The binder covered a patch of helix and loop on an HTH cro/C1-type domain-containing protein from Oceanospirillaceae. A short loop bearing a glutamine and a threonine ran into a helix that displayed a valine, a lysine and two arginines, with the end of the target chain close by.

Target sequence: MQSDNPENACPWNDFESNSQQLDPLVESAIEVRKTLQLTQVKFSRRLGISVRTLRDWEQGRRHPCGAARTLLRCIAKHPDLIS

Starting antibody Fv: VH: EVQLVQSGAEVKKPGASVKVSCKASGYTFTDLAMYWVRQAPGQGLEWIGEILPKSGKTNFNEKFKSRATLTVDTSTSTAYLELSSLRSEDTAVYYCARGDNFDYWGQGTLVTVSS VL: DIQMTQSPSSLSASVGDRVTITCKASQNIDDYLAWFQQKPGKAPKGLIYSTSDLQSGVPSRFSGSGSGTDFTLTISSLQPEDFATYYCQQLTEDSVTFGQGTKVEIK

The predicted pose of the binder on its target:
């Protein structure tokens, strides 16, 4: 039974129908980062994640799970929190 | 169109202070860091510091930390560099540049320090 | 403190030549390396950021490569408007450092 608890699992099911599309939250995060002209190192530090994690997300090797998804949704709506 | 327009040239005596302005237009001023860089005659580029206009948070080249002050006025989209205790070796063109990409630069402000 | 060393300090080349300028960082800076062009009496102009990404409006004859500590700017076919001084730059969270510059003169 899938609870909708994001902290415990990556929601791979969100992407089953698109063969290789990047996570929409990551796409929006990339747009925020580029609009603010931040390097991946600076952006990841402001988010409180490792730069390796951010690089993996942007390259599609991993996708955000749990609290990371909430964080990216917040940044998408309120990029001023990290500007 | 993005523009960074700086204040005019200054002539100062040793020991004085100078305040250079950089008025930004064509983008959301609080989105991007503002960098300050100088260039002495015939010399290369030297980073002075940066400021985040949203928070006012600054970061400085250690060389300038005791003498440089960076501020912004977000209501006029203007950044300021103040450099105190001027010496002849502070004679340089002072530039502002926006963002970590340094994609737009001000035209430069010549500060001449002479007795 | 990260030091950036460019070579050569100056060079002369003919229109159409391939020009290569190198930049060495004193420690690993990943790909956070930029290149700038400066003509006499003008502010610097950004050419490349993140090692290889061209700034808007920059001609495709300019390219950047490298990683870690060793970086290269290449002009594939030098044009008369390319005589200038070129600077590399590293940018970390804590500091910004420029190379000392490379003056490119057209024969």
């Amino acid at each position: 039974m899938q609870s909708d608890n994001p902290e415990n699992a990556c929601p791979w099911n969100d992407f089953e129908s698109n063969s290789q599309q990047l996570d929409p939250l990551v796409e929006s995060a990339i747009e925020v980062r580029k609009t603010l002209q931040l390097t991946q190192v600076k952006f990841s530090r402001r988010l409180g994640i490792s730069v390796r994690t951010l690089r993996d997300w942007e390259q599609g090797r991993r996708h955000p799970c749990g609290a990371a998804r909430t964080l990216l949704r917040c940044i998408a709506k309120h990029p001023d929190l990290i500007s | 169109e993005v523009q960074l327009v700086q204040s005019g040239a200054e002539v100062k005596k040793p020991g004085a202070s100078v305040k250079v302005s950089c008025k930004a237009s064509g983008y959301t001023f609080t989105d991007l860091a503002m960098y300050w860089v100088r260039q002495a005659p015939g010399q290369g580029l030297e980073w002075i510091g940066e400021i985040l206009p949203k928070s006012g948070k600054t970061n400085f080249n250690e060389k300038f930390k005791s003498r440089a002050t960076l501020t912004v006025d977000t209501s006029t989209s203007t950044a300021y560099l103040e450099l105190s205790s001027l010496r002849s070796e502070d004679t340089a063109v002072y530039y502002c540049a926006r963002g970590d990409n340094f994609d737009y630069w001000g035209q430069g402000t010549l500060v001449t320090v002479s007795s | 403190d990260i030091q950036m060393t460019q070579s050569p300090s100056s060079l002369s080349a003919s229109v159409g030549d391939r020009v290569t300028i190198t930049c060495k960082a004193s420690q690993n800076i990943d790909d956070y390396l930029a290149w700038f062009q400066q003509k006499p009496g003008k502010a610097p102009k950004g050419l490349i950021y993140s090692t290889s990404d061209l700034q808007s409006g920059v001609p495709s004859r300019f390219s950047g490569s490298g990683s870690g500590t060793d970086f290269t700017l290449t002009i594939s076919s030098l044009q008369p408007e390319d005589f200038a001084t070129y600077y590399c730059q590293q940018l970390t969270e804590d500091s910004v450092t420029f190379g000392q510059g490379t003056k490119v003169e057209i024969k």

Binder residues carry HC or LC, for heavy or light chain, and are numbered sequentially along each; residues without a prefix belong to the target. Every structure and outcome here came from computation, and none from an assay.

In the first trial, LC Glu93Asp yielded a binder predicted to grip the target about as firmly as the starting design. The shorter acid kept the salt bridge to Arg45 and traded packing on Lys42 and Arg45 for packing on Val41, suggesting that charge mattered more than reach. The starting sequence remained the working design.

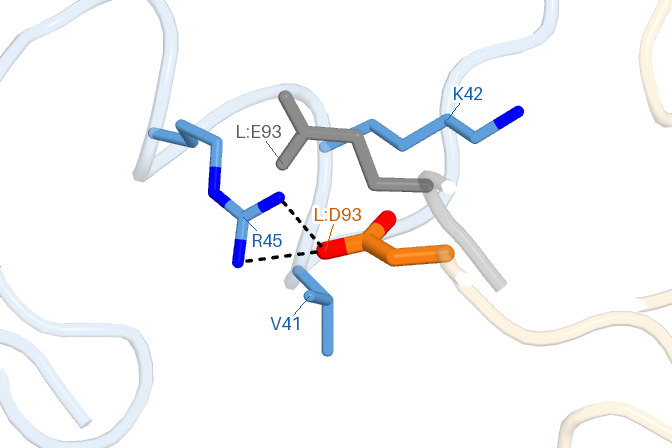
LC Glu93Asp beside Val41, Lys42 and Arg45, with the old side chain gray, the new one orange and target residues blue. Here and below, any dashes link polar atoms that lie close in one sampled model; some don't hold up in repeat predictions, and the text doesn't count them.

For HC Leu32Phe with HC Asn101Thr, the computed verdict was worsened binding. HC Leu32 had lain against Leu36 and Gln37, while HC Asn101 had packed on Gln37 and made a backbone hydrogen bond to it. The variant could not be placed reliably, so its contacts were unknown, and it was dropped.

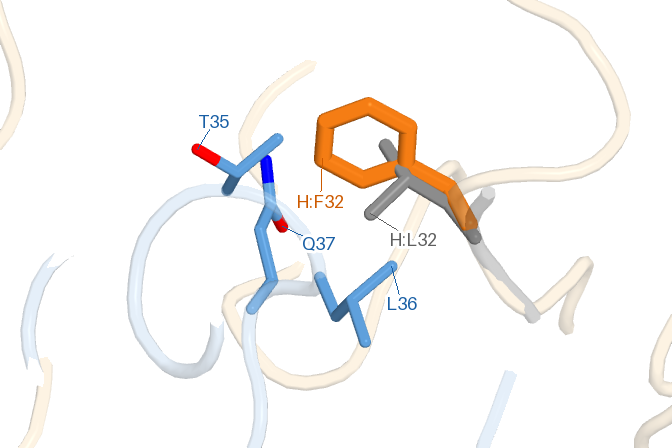
HC Leu32Phe, overlaid on the earlier pose, near Thr35, Leu36 and Gln37.

Pairing HC Leu32Phe with HC Asp103Gly also came down to poorer predicted binding. Glycine lacks the carboxylate with which HC Asp103 had hydrogen-bonded to Gln37, and the shared phenylalanine may have been too bulky. No dependable pose emerged to test either idea, and neither change was kept.

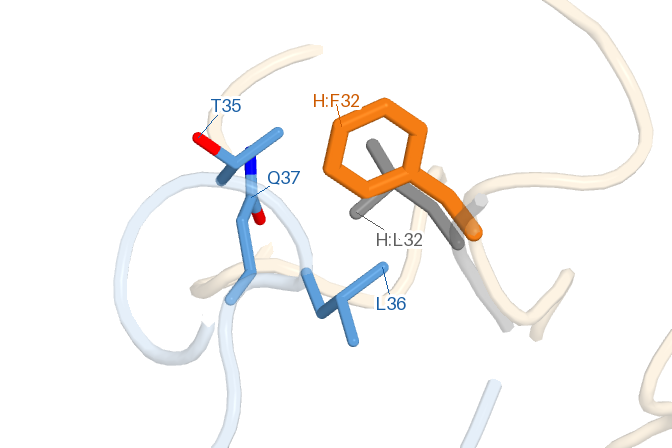
HC Leu32Phe beside Thr35, Leu36 and Gln37, superposed on the earlier pose.

HC Asp31Ile with LC Thr92Leu was expected to strengthen the complex. HC Asp31 had packed on Leu36, whereas isoleucine only brushed Thr35, Leu36 and Ser83. LC position 92 moved from grazing Lys42 to grazing Thr39. At Arg45, LC Asp94 gained a salt bridge and LC Glu93 lost its packing. Removing a charge beside the nonpolar Leu36 may have helped, though the changes could not be separated. Both entered the working design.

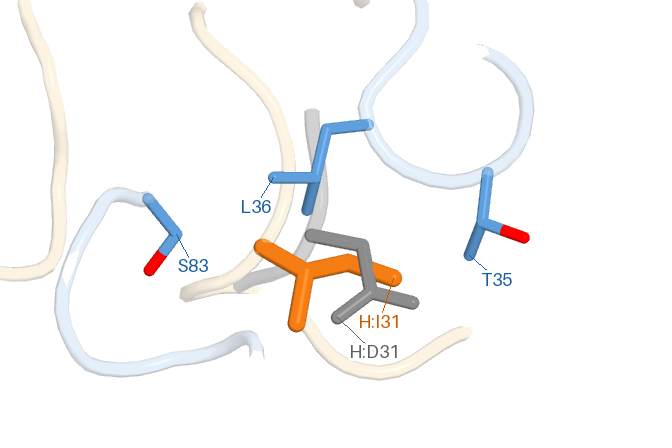
HC Asp31Ile with Thr35, Leu36 and Ser83.

HC Asp100Glu left the antibody a weaker binder in the prediction. Aspartate had packed on Gln37 and formed a salt bridge with Lys42. Glutamate kept both, added packing on Leu38 and Lys42, and hydrogen-bonded to the backbone of Thr39. These contacts did not explain the loss, though the longer side chain may have been strained. Aspartate stayed.

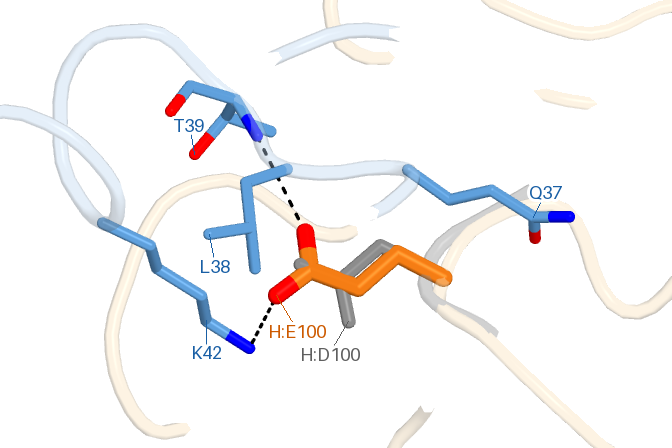
HC Asp100Glu among Gln37, Leu38, Thr39 and Lys42.

HC Lys54Arg with HC Asp103Ile gave a binder modelled to grip far less firmly than the working design. HC Lys54 had by then formed a salt bridge with Asp80, which arginine could in principle retain, but isoleucine could not replace the aspartate's hydrogen bond to Gln37. The pose was too uncertain to check this, and the pair was discarded.

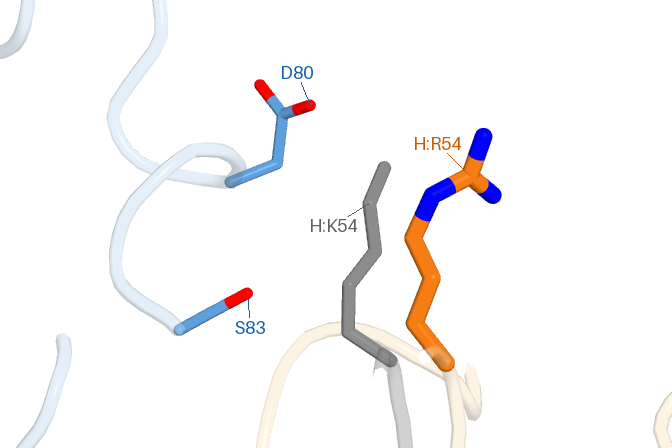
HC Lys54Arg near Asp80 and Ser83, laid over the earlier pose.

On HC Ile31Phe with HC Leu32Phe, the predicted verdict was much worsened binding. Both original side chains had touched Leu36, the isoleucine only lightly. Two adjacent rings may have crowded that surface, although no trustworthy pose was available to show it. The aliphatic pair remained.

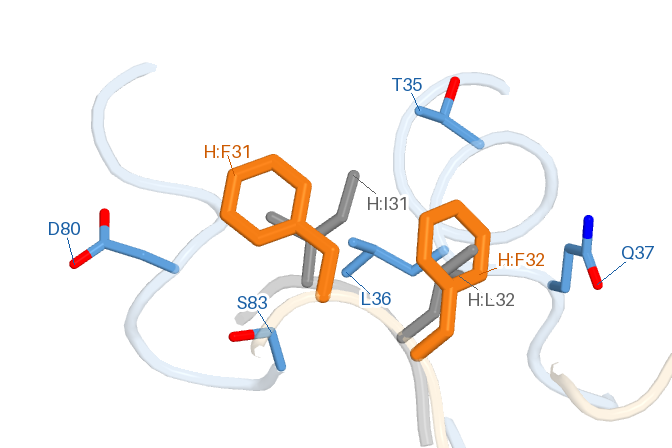
HC Ile31Phe and HC Leu32Phe near Thr35, Leu36, Gln37, Asp80 and Ser83.

HC Asp103Phe with LC Asp30Glu amounted to far poorer computed binding. The first change removed the carboxylate that bonded to Gln37, and the second lengthened the acid that paired with Arg55. The model could not settle on a pose, and both aspartates were retained.

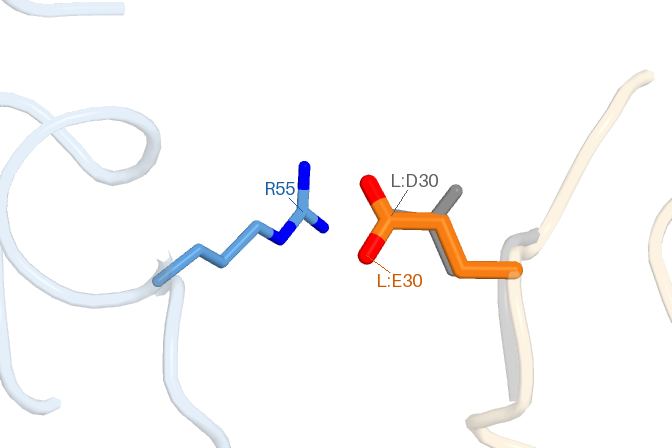
LC Asp30Glu and Arg55, with the variant set onto the earlier pose.

HC Thr30Val with HC Asp103Glu was expected to weaken the complex greatly. HC Thr30 had made a backbone hydrogen bond with Ser83. Glutamate preserved the charge at HC position 103, so the hydrogen bond to Gln37 may have depended on aspartate's length. With two changes and no reliable pose this remained conjecture, and the variant was set aside.

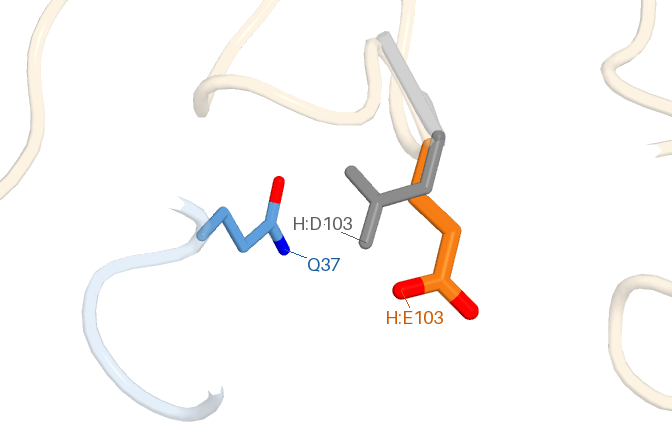
HC Asp103Glu beside Gln37, overlaid on the earlier pose.

HC Gly99Tyr with LC Asp30His left a much weaker predicted binder. The glycine had just grazed Gln37, perhaps with little room for a ring, and histidine gave up the negative charge that had complemented Arg55. The variant's placement was uncertain, and it went no further.

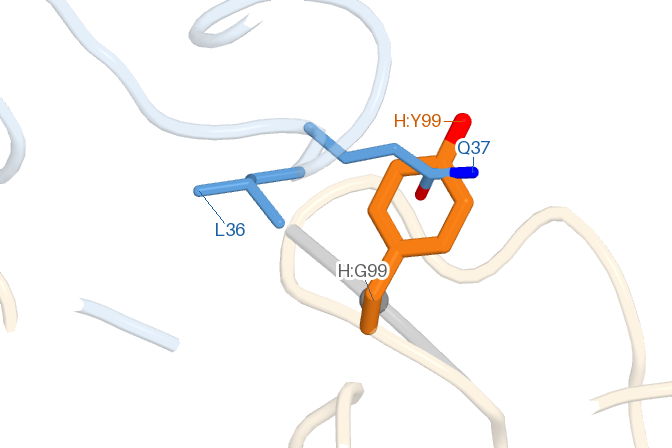
HC Gly99Tyr near Leu36 and Gln37, superposed on the earlier pose.

HC Leu32Ala with HC Arg98Lys yielded a binder predicted to hold the target far less firmly. Alanine removed most of the side chain that had covered Leu36 and Gln37, whereas HC Arg98 had only skimmed Gln37. No credible pose resulted, and the pair was rejected. Together with the phenylalanine variants, this hinted that leucine was the size that fitted.

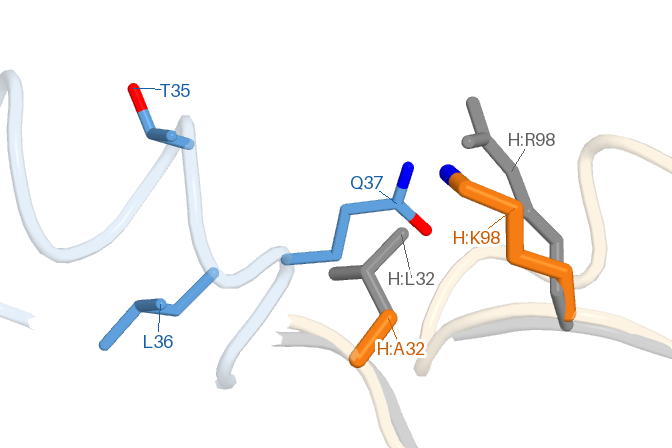
HC Leu32Ala and HC Arg98Lys near Thr35, Leu36 and Gln37.

For LC Leu91Asn, the modelled verdict was improved binding. Leucine had made only glancing contact with Thr39 and Lys42, while asparagine hydrogen-bonded to Lys42, plausibly because its amide oxygen suited the lysine's charged amino group. The neighbours settled in too: LC Leu92 gained a backbone hydrogen bond to Thr39 and packing on Val41, and LC Glu93 packed on Arg45 again. This single change joined the working design.

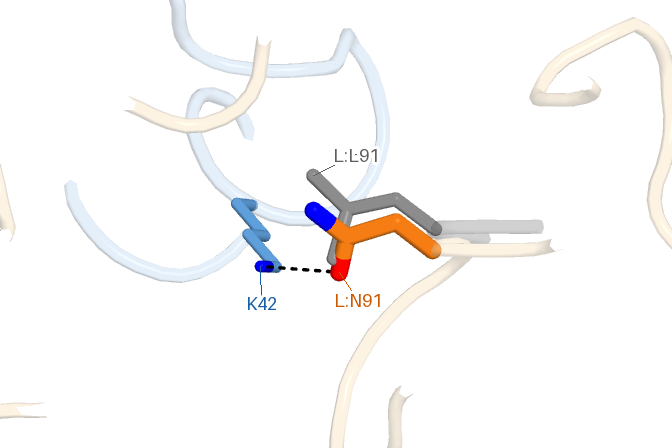
LC Leu91Asn next to Lys42.

HC Thr30Gly with LC Glu93Asp came out as improved predicted binding. Glycine brushed Ser83, as threonine had in the working design. Aspartate kept the Val41 contact and the Arg45 salt bridge but no longer packed on Arg45, and LC Asp94 lost its own bridge to that residue. The contacts offered no clear reason for the gain. LC Glu93Asp had been neutral alone, but in a different background, so the credit stayed with the pair, which was carried forward.

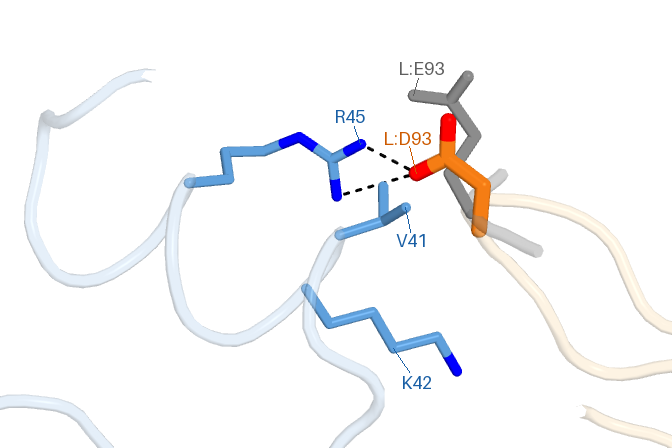
LC Glu93Asp with Val41, Lys42 and Arg45.

LC Leu92Asp with LC Asp93Tyr was expected to weaken the complex severely. It put a charge where leucine had packed on Val41 and removed the acid paired with Arg45, roughly reversing the match of nonpolar and charged groups. No convincing pose was found, and the working design stood.

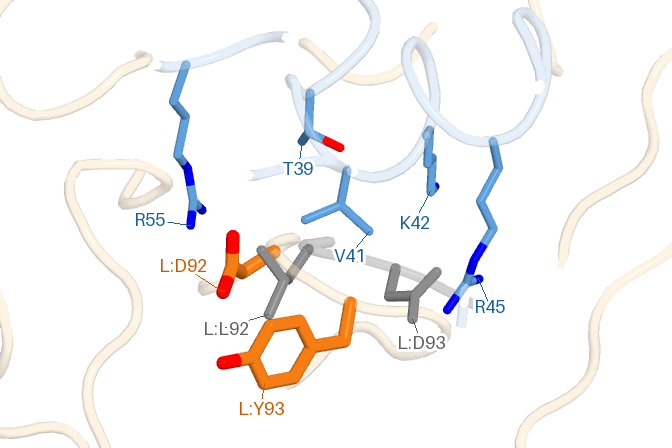
LC Leu92Asp and LC Asp93Tyr near Thr39, Val41, Lys42, Arg45 and Arg55.

HC Lys54Gln with LC Leu92Ala left the antibody a far weaker binder by prediction. Glutamine still packed on Ser83 but lost the salt bridge to Asp80. Alanine kept the backbone hydrogen bond to Thr39 but no longer reached Val41. Either loss could have contributed, and neither change was adopted.

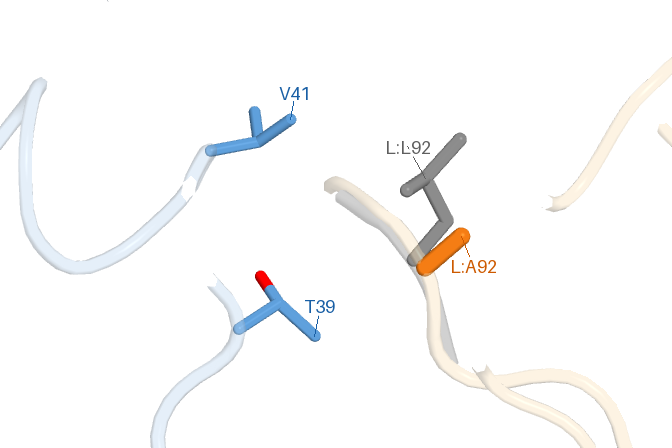
LC Leu92Ala beside Thr39 and Val41.

HC Lys54Gly with LC Tyr32Ser produced a binder computed to grip more firmly than the working design. Glycine gave up the Asp80 salt bridge and merely grazed Ser83. LC Tyr32 had packed on Thr39 and hydrogen-bonded to the backbone of Gln40, whereas serine only brushed Thr39. Lost contacts could not account for the gain, although smaller residues may have let the loops seat better. Both changes were kept. The Asp80 bridge thus appeared dispensable, which cast some suspicion on the lost Val41 packing in the previous trial.

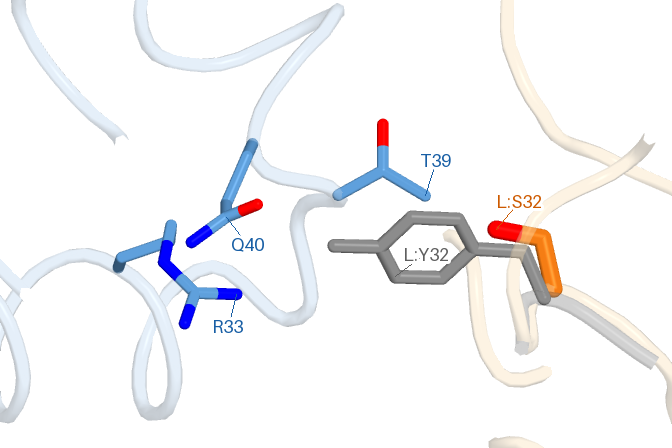
LC Tyr32Ser near Arg33, Thr39 and Gln40.

For HC Ile31Tyr with LC Asp93Glu, the predicted verdict was worsened binding. Isoleucine now packed on Leu36 and Asp80 and made a backbone hydrogen bond to Ser83; tyrosine kept these and also reached Thr35 and Pro79. Glutamate added packing on Arg45, and LC Asp94 regained its salt bridge there. The extra contacts left the decline unexplained, and the variant was not retained.

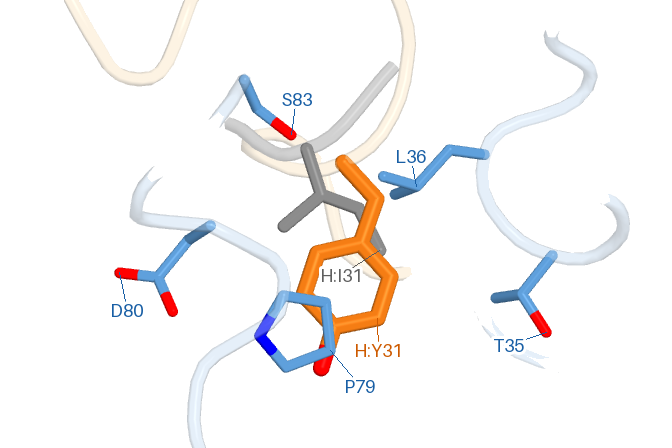
HC Ile31Tyr among Thr35, Leu36, Pro79, Asp80 and Ser83.

The best design overall carried HC Thr30Gly, HC Asp31Ile and HC Lys54Gly with LC Tyr32Ser, LC Leu91Asn, LC Thr92Leu and LC Glu93Asp. It was predicted to bind far better than the start, through a confidently modelled interface.

Final sequence: VH: EVQLVQSGAEVKKPGASVKVSCKASGYTFGILAMYWVRQAPGQGLEWIGEILPGSGKTNFNEKFKSRATLTVDTSTSTAYLELSSLRSEDTAVYYCARGDNFDYWGQGTLVTVSS VL: DIQMTQSPSSLSASVGDRVTITCKASQNIDDSLAWFQQKPGKAPKGLIYSTSDLQSGVPSRFSGSGSGTDFTLTISSLQPEDFATYYCQQNLDDSVTFGQGTKVEIK

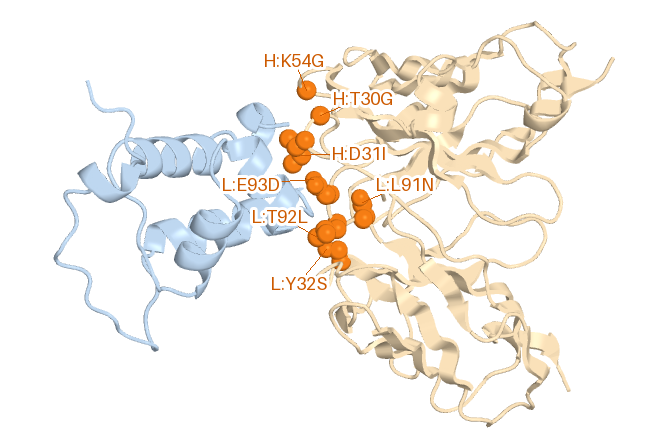
The final complex, with the target pale blue, the binder pale orange and side chains that differ from the start as orange spheres.

On this target, the predictions favored short polar side chains around Gln37 and Lys42. HC Asp100, HC Asn101 and HC Asp103 bonded to Gln37, while HC Tyr35, HC Asp100 and LC Asn91 engaged Lys42. Acids at LC positions 93 and 30 answered Arg45 and Arg55. Medium-sized aliphatic residues suited the nonpolar spots, with HC Ile31 and HC Leu32 on Leu36 and LC Leu92 on Val41, and small residues were accommodated at HC positions 30 and 54 and LC position 32.

The predictions disfavored lengthening HC Asp100, as well as variants that put rings at HC positions 31, 32 or 99, shrank HC Leu32, or replaced HC Asp103, LC Asp30 or LC Leu92, although all but the first of these warnings rested on paired changes. Added contacts alone were no guide to stronger predicted binding.